Researcher: The target is caspase recruitment domain-containing protein 18, with this sequence: MADQLLRKKRRIFIHSVGAGTINALLDCLLEDEVISQEDMNKVRDENDTVMDKARVLIDLVTGKGPKSCCKFIKHLCEEDPQLASKMGLH

The starting binder is a nanobody: QVQLVESGGGLVQAGGSLRLSCAASGSTYIPFSMGWYRQAPGKQREVVATSRNNGITQYADSVKGRFTISRDNDKNTVDLQMNNLKPEDTADYYCRALIKYSGGIYTFYWGQGTQVTVSS

Predicted structure:
Amino acid sequence: MADQLLRKKRRIFIHSVGAGTINALLDCLLEDEVISQEDMNKVRDENDTVMDKARVLIDLVTGKGPKSCCKFIKHLCEEDPQLASKMGLH
Amino acid sequence: QVQLVESGGGLVQAGGSLRLSCAASGSTYIPFSMGWYRQAPGKQREVVATSRNNGITQYADSVKGRFTISRDNDKNTVDLQMNNLKPEDTADYYCRALIKYSGGIYTFYWGQGTQVTVSS
Repeated sequence: MADQLLRKKRRIFIHSVGAGTINALLDCLLEDEVISQEDMNKVRDENDTVMDKARVLIDLVTGKGPKSCCKFIKHLCEEDPQLASKMGLH
Repeated sequence: QVQLVESGGGLVQAGGSLRLSCAASGSTYIPFSMGWYRQAPGKQREVVATSRNNGITQYADSVKGRFTISRDNDKNTVDLQMNNLKPEDTADYYCRALIKYSGGIYTFYWGQGTQVTVSS
């Protein structure tokens, strides 16, 4: 459900997200223990561009299953309402 | 170094109220998040409520409308006002702080826990 929705919105997220929202999502997902410190480091340190960080982040969360995707969507709606609206998320 | 000290637990009758308090000491950093978790016998620890340093709060569905988390960043304290308590709220309650250090290092700190028992 939430993982399928996130797969459908993958392209919009990658092409539209800014660095600030990625950093906020990383903090929130670490707080929720959706991602580990190792996952955080991979997204931040092993990717040079904002788009590459966005690709790694959304794919990582999608691979963790529907509950993790629900938390991602919730945090995205809270942290970047304009992007969430553009992605058709509420 | 960093220490979390909880207080306010105890025995209360169903429908009653308790206020838990937690103070963080030993750090010059304001925690990114402070919150309350609980663990009932034979169950996994679960989040109850969290408060971020920017004012955003989160609640477990089972406690929404009954519990209120509040935070004082100047004192590095977080309180949990628990109203309309039910026997199923009986658990050990733990304070947690998440501190974001320079260099992108995040560390979780836990308190020792305080027991809440709700009698029917």

How does it sit?

Modeller: Every structure and change in binding here is predicted, not measured. Numbering runs sequentially along each chain. The nanobody covers a largely helical, acidic surface. Its CDR1 lies against target Asp27 and Glu31, its CDR2 reaches Glu31, Lys74 and Glu79, and its CDR3 spans a stretch from Asp27 to Arg44.

Researcher: What do the binder substitutions Ile56Gln and Tyr106Lys do?

Modeller: Ile56, in CDR2, has no lasting contact. Tyr106, in CDR3, hydrogen-bonds to target Asp27 and, through its backbone, Gln37, and rests against both, plus Leu30 and Met40. The variant is far inferior by the score, with no reliable pose. Losing the ring's broad contact is the likelier cause.

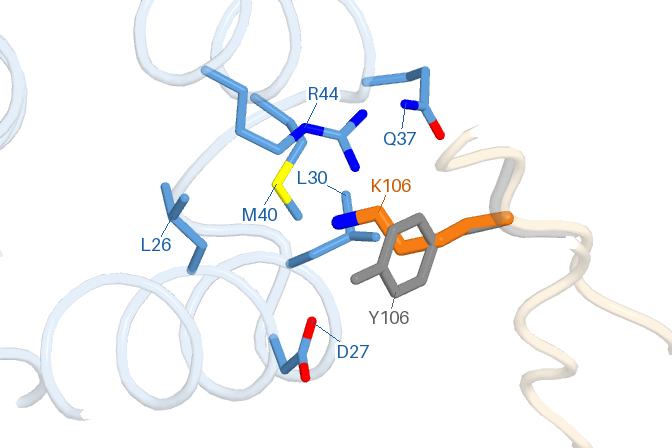
Tyr106Lys overlaid on the earlier pose near target Asp27, Leu30 and Met40, with the old side chain gray, the new orange and target residues blue. These views use one predicted model apiece and draw its polar contacts as dashes; only those that persist from model to model count as bonds in the text.

Researcher: And Ser33Arg with Gly104Lys?

Modeller: Ser33, in CDR1, hydrogen-bonds to target Glu31, while the backbone of CDR3's Gly104 bonds to Gln37 and Arg44. The pair is predicted to be strongly deleterious, leaving the placement uncertain. Arginine may crowd serine's site, or lysine may repel Arg44.

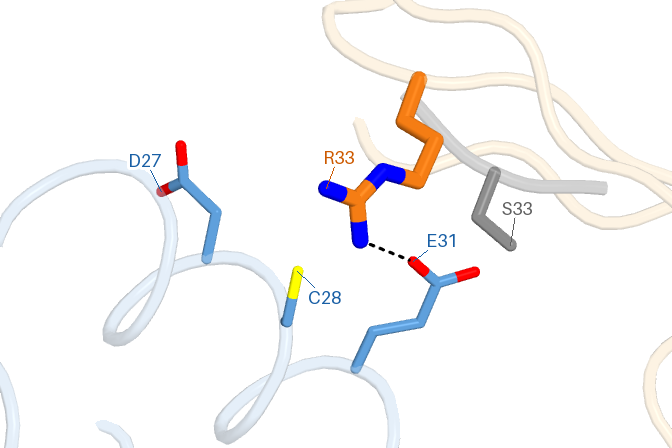
Ser33Arg beside target Asp27, Cys28 and Glu31.

Researcher: What about Arg96Lys alone?

Modeller: Arg96, in CDR3, forms a salt bridge with target Glu33 and a hydrogen bond to Glu31's backbone. Lysine is predicted to destabilize the complex greatly, and no dependable pose emerges. The charge survives, so arginine's reach and branched tip probably matter.

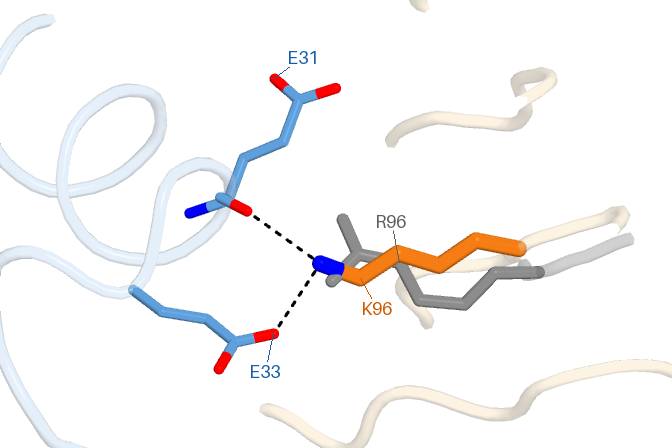
Arg96Lys beside target Glu31 and Glu33.

Researcher: How does Gln58Tyr with Leu98His fare?

Modeller: Gln58, in CDR2, hydrogen-bonds to target Lys74, and Leu98, in CDR3, leans on Glu31. This is a much poorer predicted binder, without a trustworthy pose. A lost hydrogen bond or a polar ring replacing leucine could be responsible.

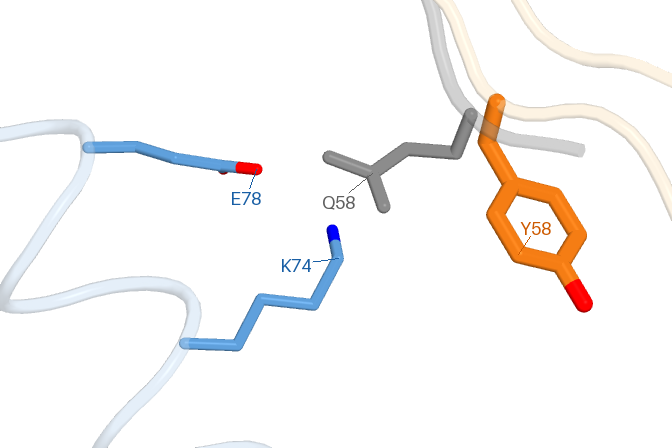
Gln58Tyr beside target Lys74 and Glu78.

Researcher: And Phe108His?

Modeller: This CDR3 phenylalanine only grazes target Leu30, Glu31 and Glu33. The variant is expected to be a far weaker binder and has no settled placement. Such light contacts hardly explain that; perhaps the hydrophobic ring supports the loop.

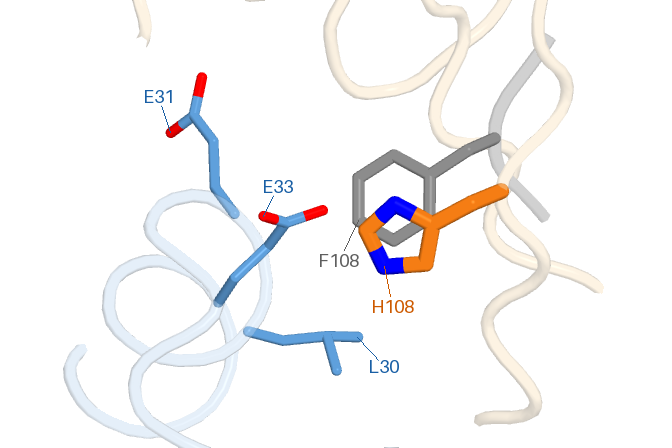
Phe108His beside target Leu30, Glu31 and Glu33.

Researcher: What happens with Arg52Gln?

Modeller: Arg52, in CDR2, lies against target Cys28 and forms salt bridges with Glu31 and Glu79. Its replacement is predicted to be highly deleterious, and the pose becomes unreliable. Neutral glutamine cannot make those bridges, which probably explains it.

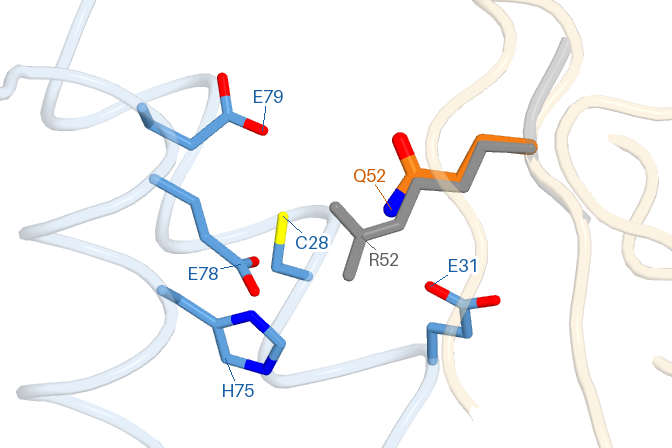
Arg52Gln overlaid on the earlier pose near target Cys28, Glu31 and Glu79.

Researcher: And Arg52Thr with Ile105Val?

Modeller: This replaces the same arginine, plus a CDR3 isoleucine that brushes target Gln37. By the score it is far inferior, again with no credible pose. The missing positive charge would fit both variants at 52.

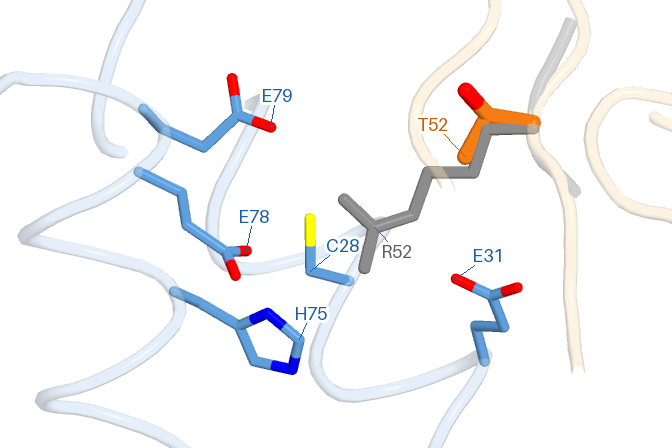
Arg52Thr overlaid on the earlier pose near target Cys28, Glu31 and Glu79.

Researcher: What about Gln58Arg with Ile105Gln?

Modeller: These replace the hydrogen-bond partner of target Lys74 and the isoleucine beside Gln37. The pair is predicted to stabilize the complex and becomes the working design. Arg58 forms salt bridges with target Glu78 and Glu79, while Gln105 only brushes Gln37. Binder Arg52 loses its bridge to Glu79, Lys100 its bridge to Asp27, and Tyr106 its packing against Asp27. Arg58's charge pairing plausibly outweighs those losses, though neither substitution is isolated.

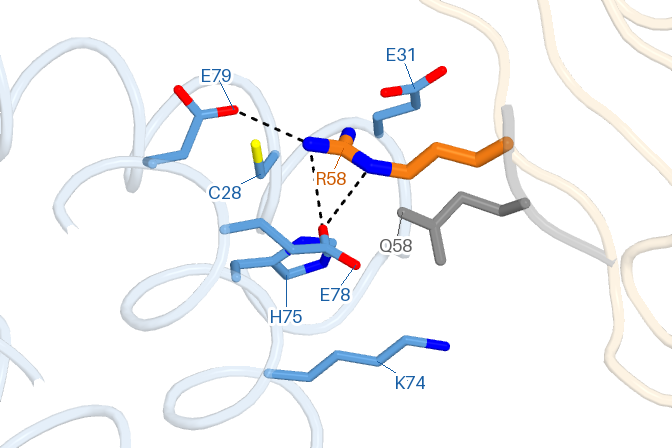
Gln58Arg beside target Lys74, Glu78 and Glu79.

Researcher: On that design, what do Arg96Lys and Tyr106Lys do?

Modeller: Arg96 still holds target Glu31 and Glu33, and Tyr106 contacts Asp27, Leu30, Gln37 and Met40. A much weaker binder is expected, with no clear placement. Both substitutions keep or add positive charge, suggesting that charge alone cannot replace shape.

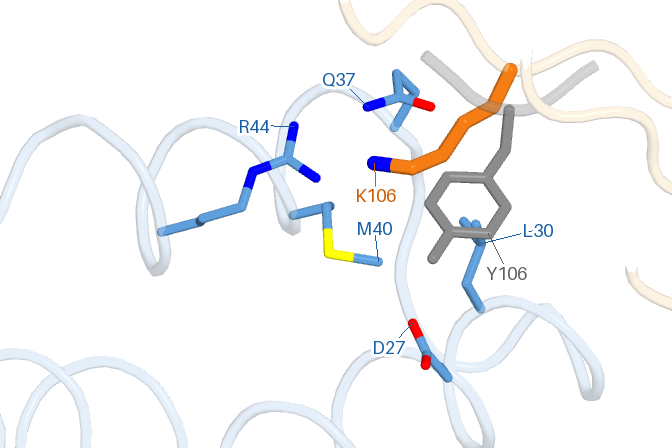
Tyr106Lys overlaid on the earlier pose near target Asp27, Leu30 and Met40.

Researcher: And Leu98Met with Gly104Tyr?

Modeller: Leu98 rests on target Glu31, and Gly104 offers backbone bonds to Gln37 and Arg44. The result is a better predicted binder, and both substitutions enter the working design. Met98 reaches Leu30 as well as Glu31. Tyr104 keeps the Gln37 bond and trades the Arg44 bond for packing. Binder Gln105 gains a hydrogen bond to target Asn41, while Ser33 stops packing against Glu31. Broader side-chain contact probably helps, but the credit cannot be divided.

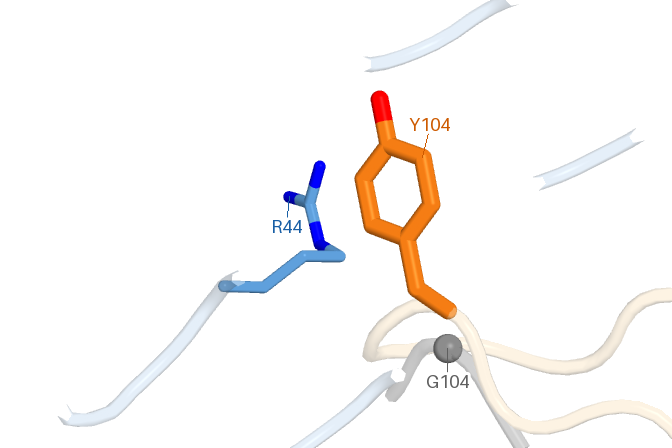
Gly104Tyr beside target Arg44.

Researcher: How about Met98His with Tyr106Ile?

Modeller: Both old residues cover target Leu30; Met98 also meets Glu31, and Tyr106 meets Asp27, Gln37 and Met40. The substitutions are predicted to destabilize the complex severely, leaving no reliable pose. Histidine may suit Leu30 poorly, and isoleucine lacks tyrosine's hydroxyl for Asp27.

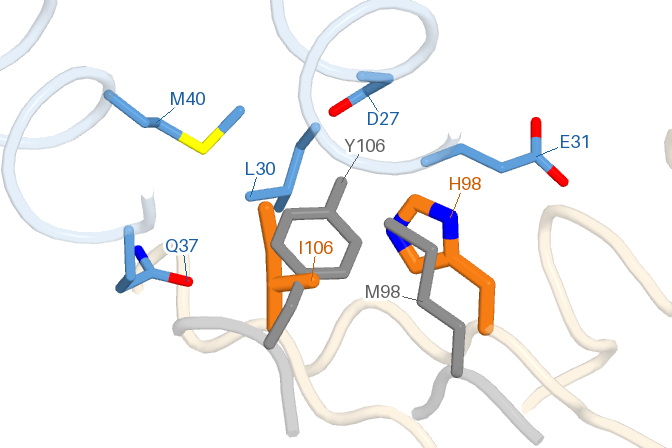
Tyr106Ile and Met98His beside target Asp27, Leu30, Glu31 and Met40.

Researcher: What does Phe108Thr do?

Modeller: Phe108 now sits against target Leu30. Threonine gives a far poorer predicted binder and makes no lasting contact. Together with the histidine result, this suggests a need for a large nonpolar ring.

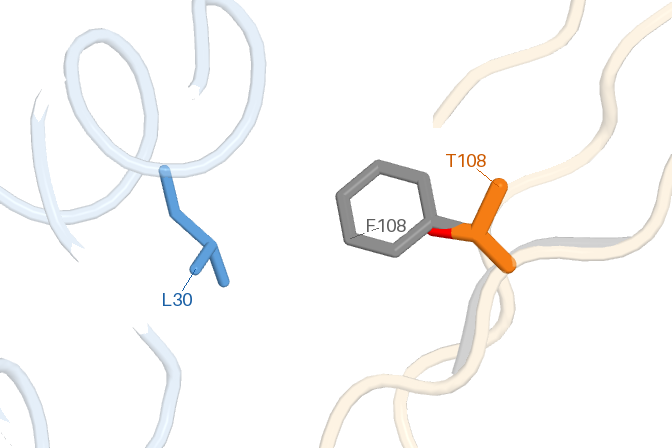
Phe108Thr beside target Leu30.

Researcher: And Lys100Arg?

Modeller: Lys100, in CDR3, has no steady partner at this point. The substitution is predicted to be beneficial and joins the working design. Arg100 just grazes target Asp27. Attraction to that acid may contribute, but the contacts don't really explain the gain.

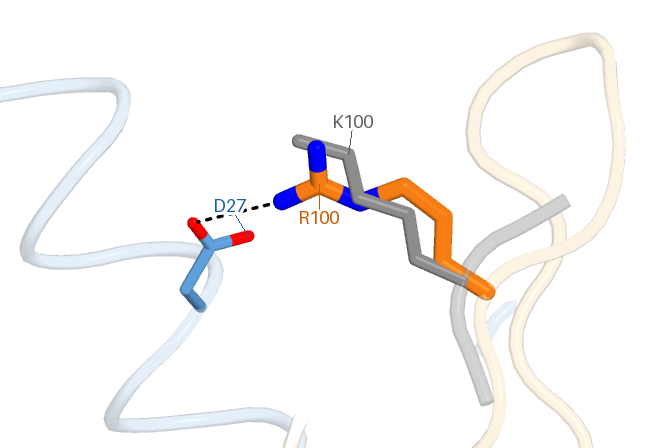
Lys100Arg beside target Asp27.

Researcher: What about Arg52Tyr with Tyr104Ile?

Modeller: Arg52 pairs with target Glu31; Tyr104 lies against Arg44 and bonds to Gln37 through its backbone. This variant is far inferior by the score, and its placement is doubtful. Losing the salt bridge or the ring could account for it.

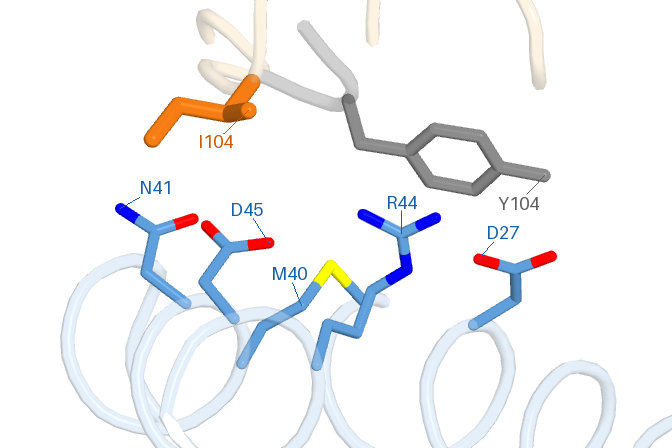
Tyr104Ile overlaid on the earlier pose near target Met40, Asn41 and Arg44.

Researcher: And Tyr104Met with Phe108Ile?

Modeller: Tyr104's ring covers target Arg44, while Phe108 now touches Leu30 and Glu33. The pair is predicted to be very deleterious, with no dependable pose. Both replacements are hydrophobic, so aromatic shape may matter at one or both sites.

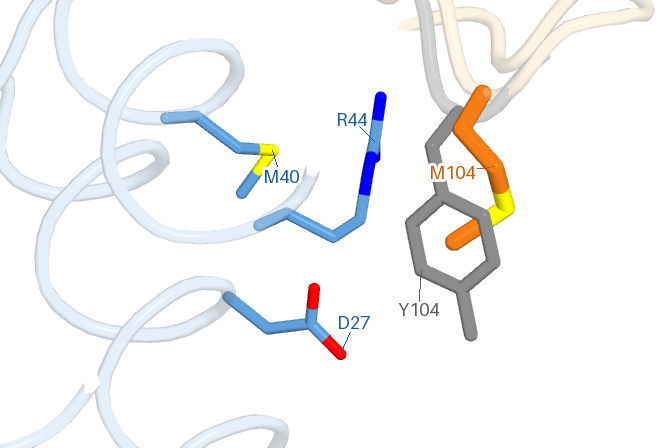
Tyr104Met beside target Asp27, Met40 and Arg44.

Researcher: How do Tyr104Val and Tyr106Pro fare?

Modeller: Both tyrosines bond to target Gln37 through their backbones, with Tyr104 against Arg44 and Tyr106 against Asp27, Leu30 and Met40. The variant is expected to be a much weaker binder. The pose shifts, Val104 has no stable contact, and Pro106 retains only Leu30 and Met40. Binder Arg52 picks up target Cys28, His75 and Glu79, while Arg58 loses Glu79. Those gains apparently cannot offset CDR3's lost packing and hydrogen bonds.

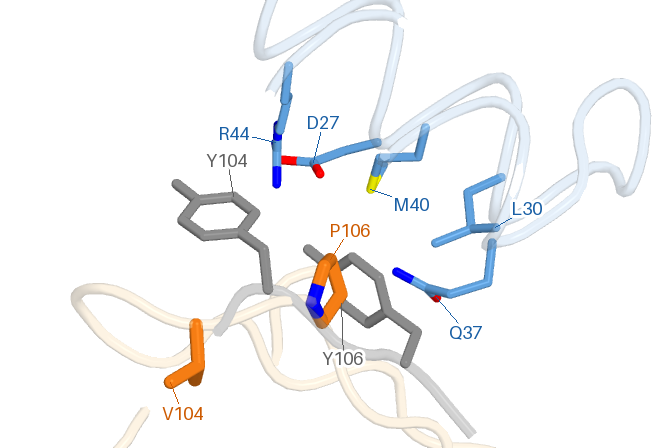
Tyr106Pro and Tyr104Val beside target Asp27, Leu30, Gln37, Met40 and Arg44.

Researcher: And Arg96His?

Modeller: Arg96 still engages target Glu33 and Glu31's backbone. Histidine is predicted to destabilize the complex sharply and keeps no steady contact. Like lysine, it probably cannot reproduce arginine's reach and bonding geometry.

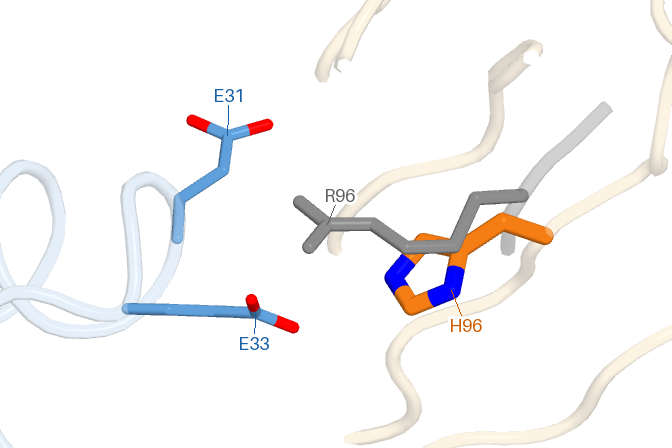
Arg96His beside target Glu31 and Glu33.

Researcher: Which design is best overall?

Modeller: The one carrying Gln58Arg, Leu98Met, Lys100Arg, Gly104Tyr and Ile105Gln. It is far superior to the start by the score, with a confidently predicted interface. Its sequence is: QVQLVESGGGLVQAGGSLRLSCAASGSTYIPFSMGWYRQAPGKQREVVATSRNNGITRYADSVKGRFTISRDNDKNTVDLQMNNLKPEDTADYYCRAMIRYSGYQYTFYWGQGTQVTVSS

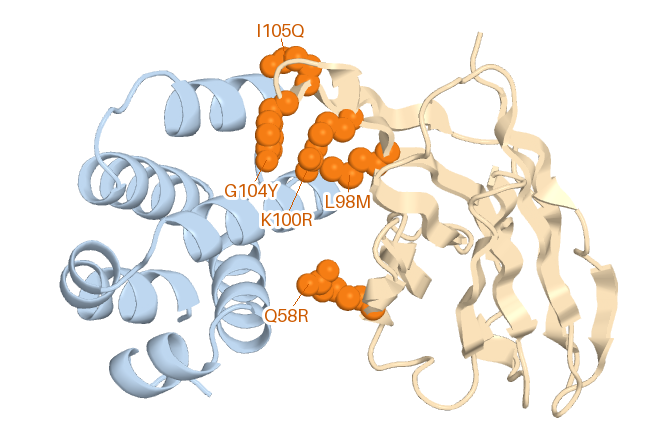
The final complex, with the target pale blue, the binder pale orange and the changed side chains as orange spheres.

Researcher: What does this target want from a binder?

Modeller: The predictions favor arginines facing its glutamates: binder Arg52 at Glu31, Arg96 at Glu33, and Arg58 at Glu78 and Glu79. Arginine also outranks lysine at 100, near Asp27. Around target Leu30 they favor large hydrophobic side chains: Met98, Phe108 and Tyr106, which also covers Met40 and hydrogen-bonds to Asp27. Binder Tyr104 suits Arg44, while polar Ser33 and Gln105 bond to Glu31 and Asn41.

Single substitutions give the firmest warnings: avoid lysine or histidine at 96, glutamine at 52, and histidine or threonine at 108. The predictions also disfavor replacing either tyrosine or placing histidine at 98, though that evidence comes only from paired substitutions.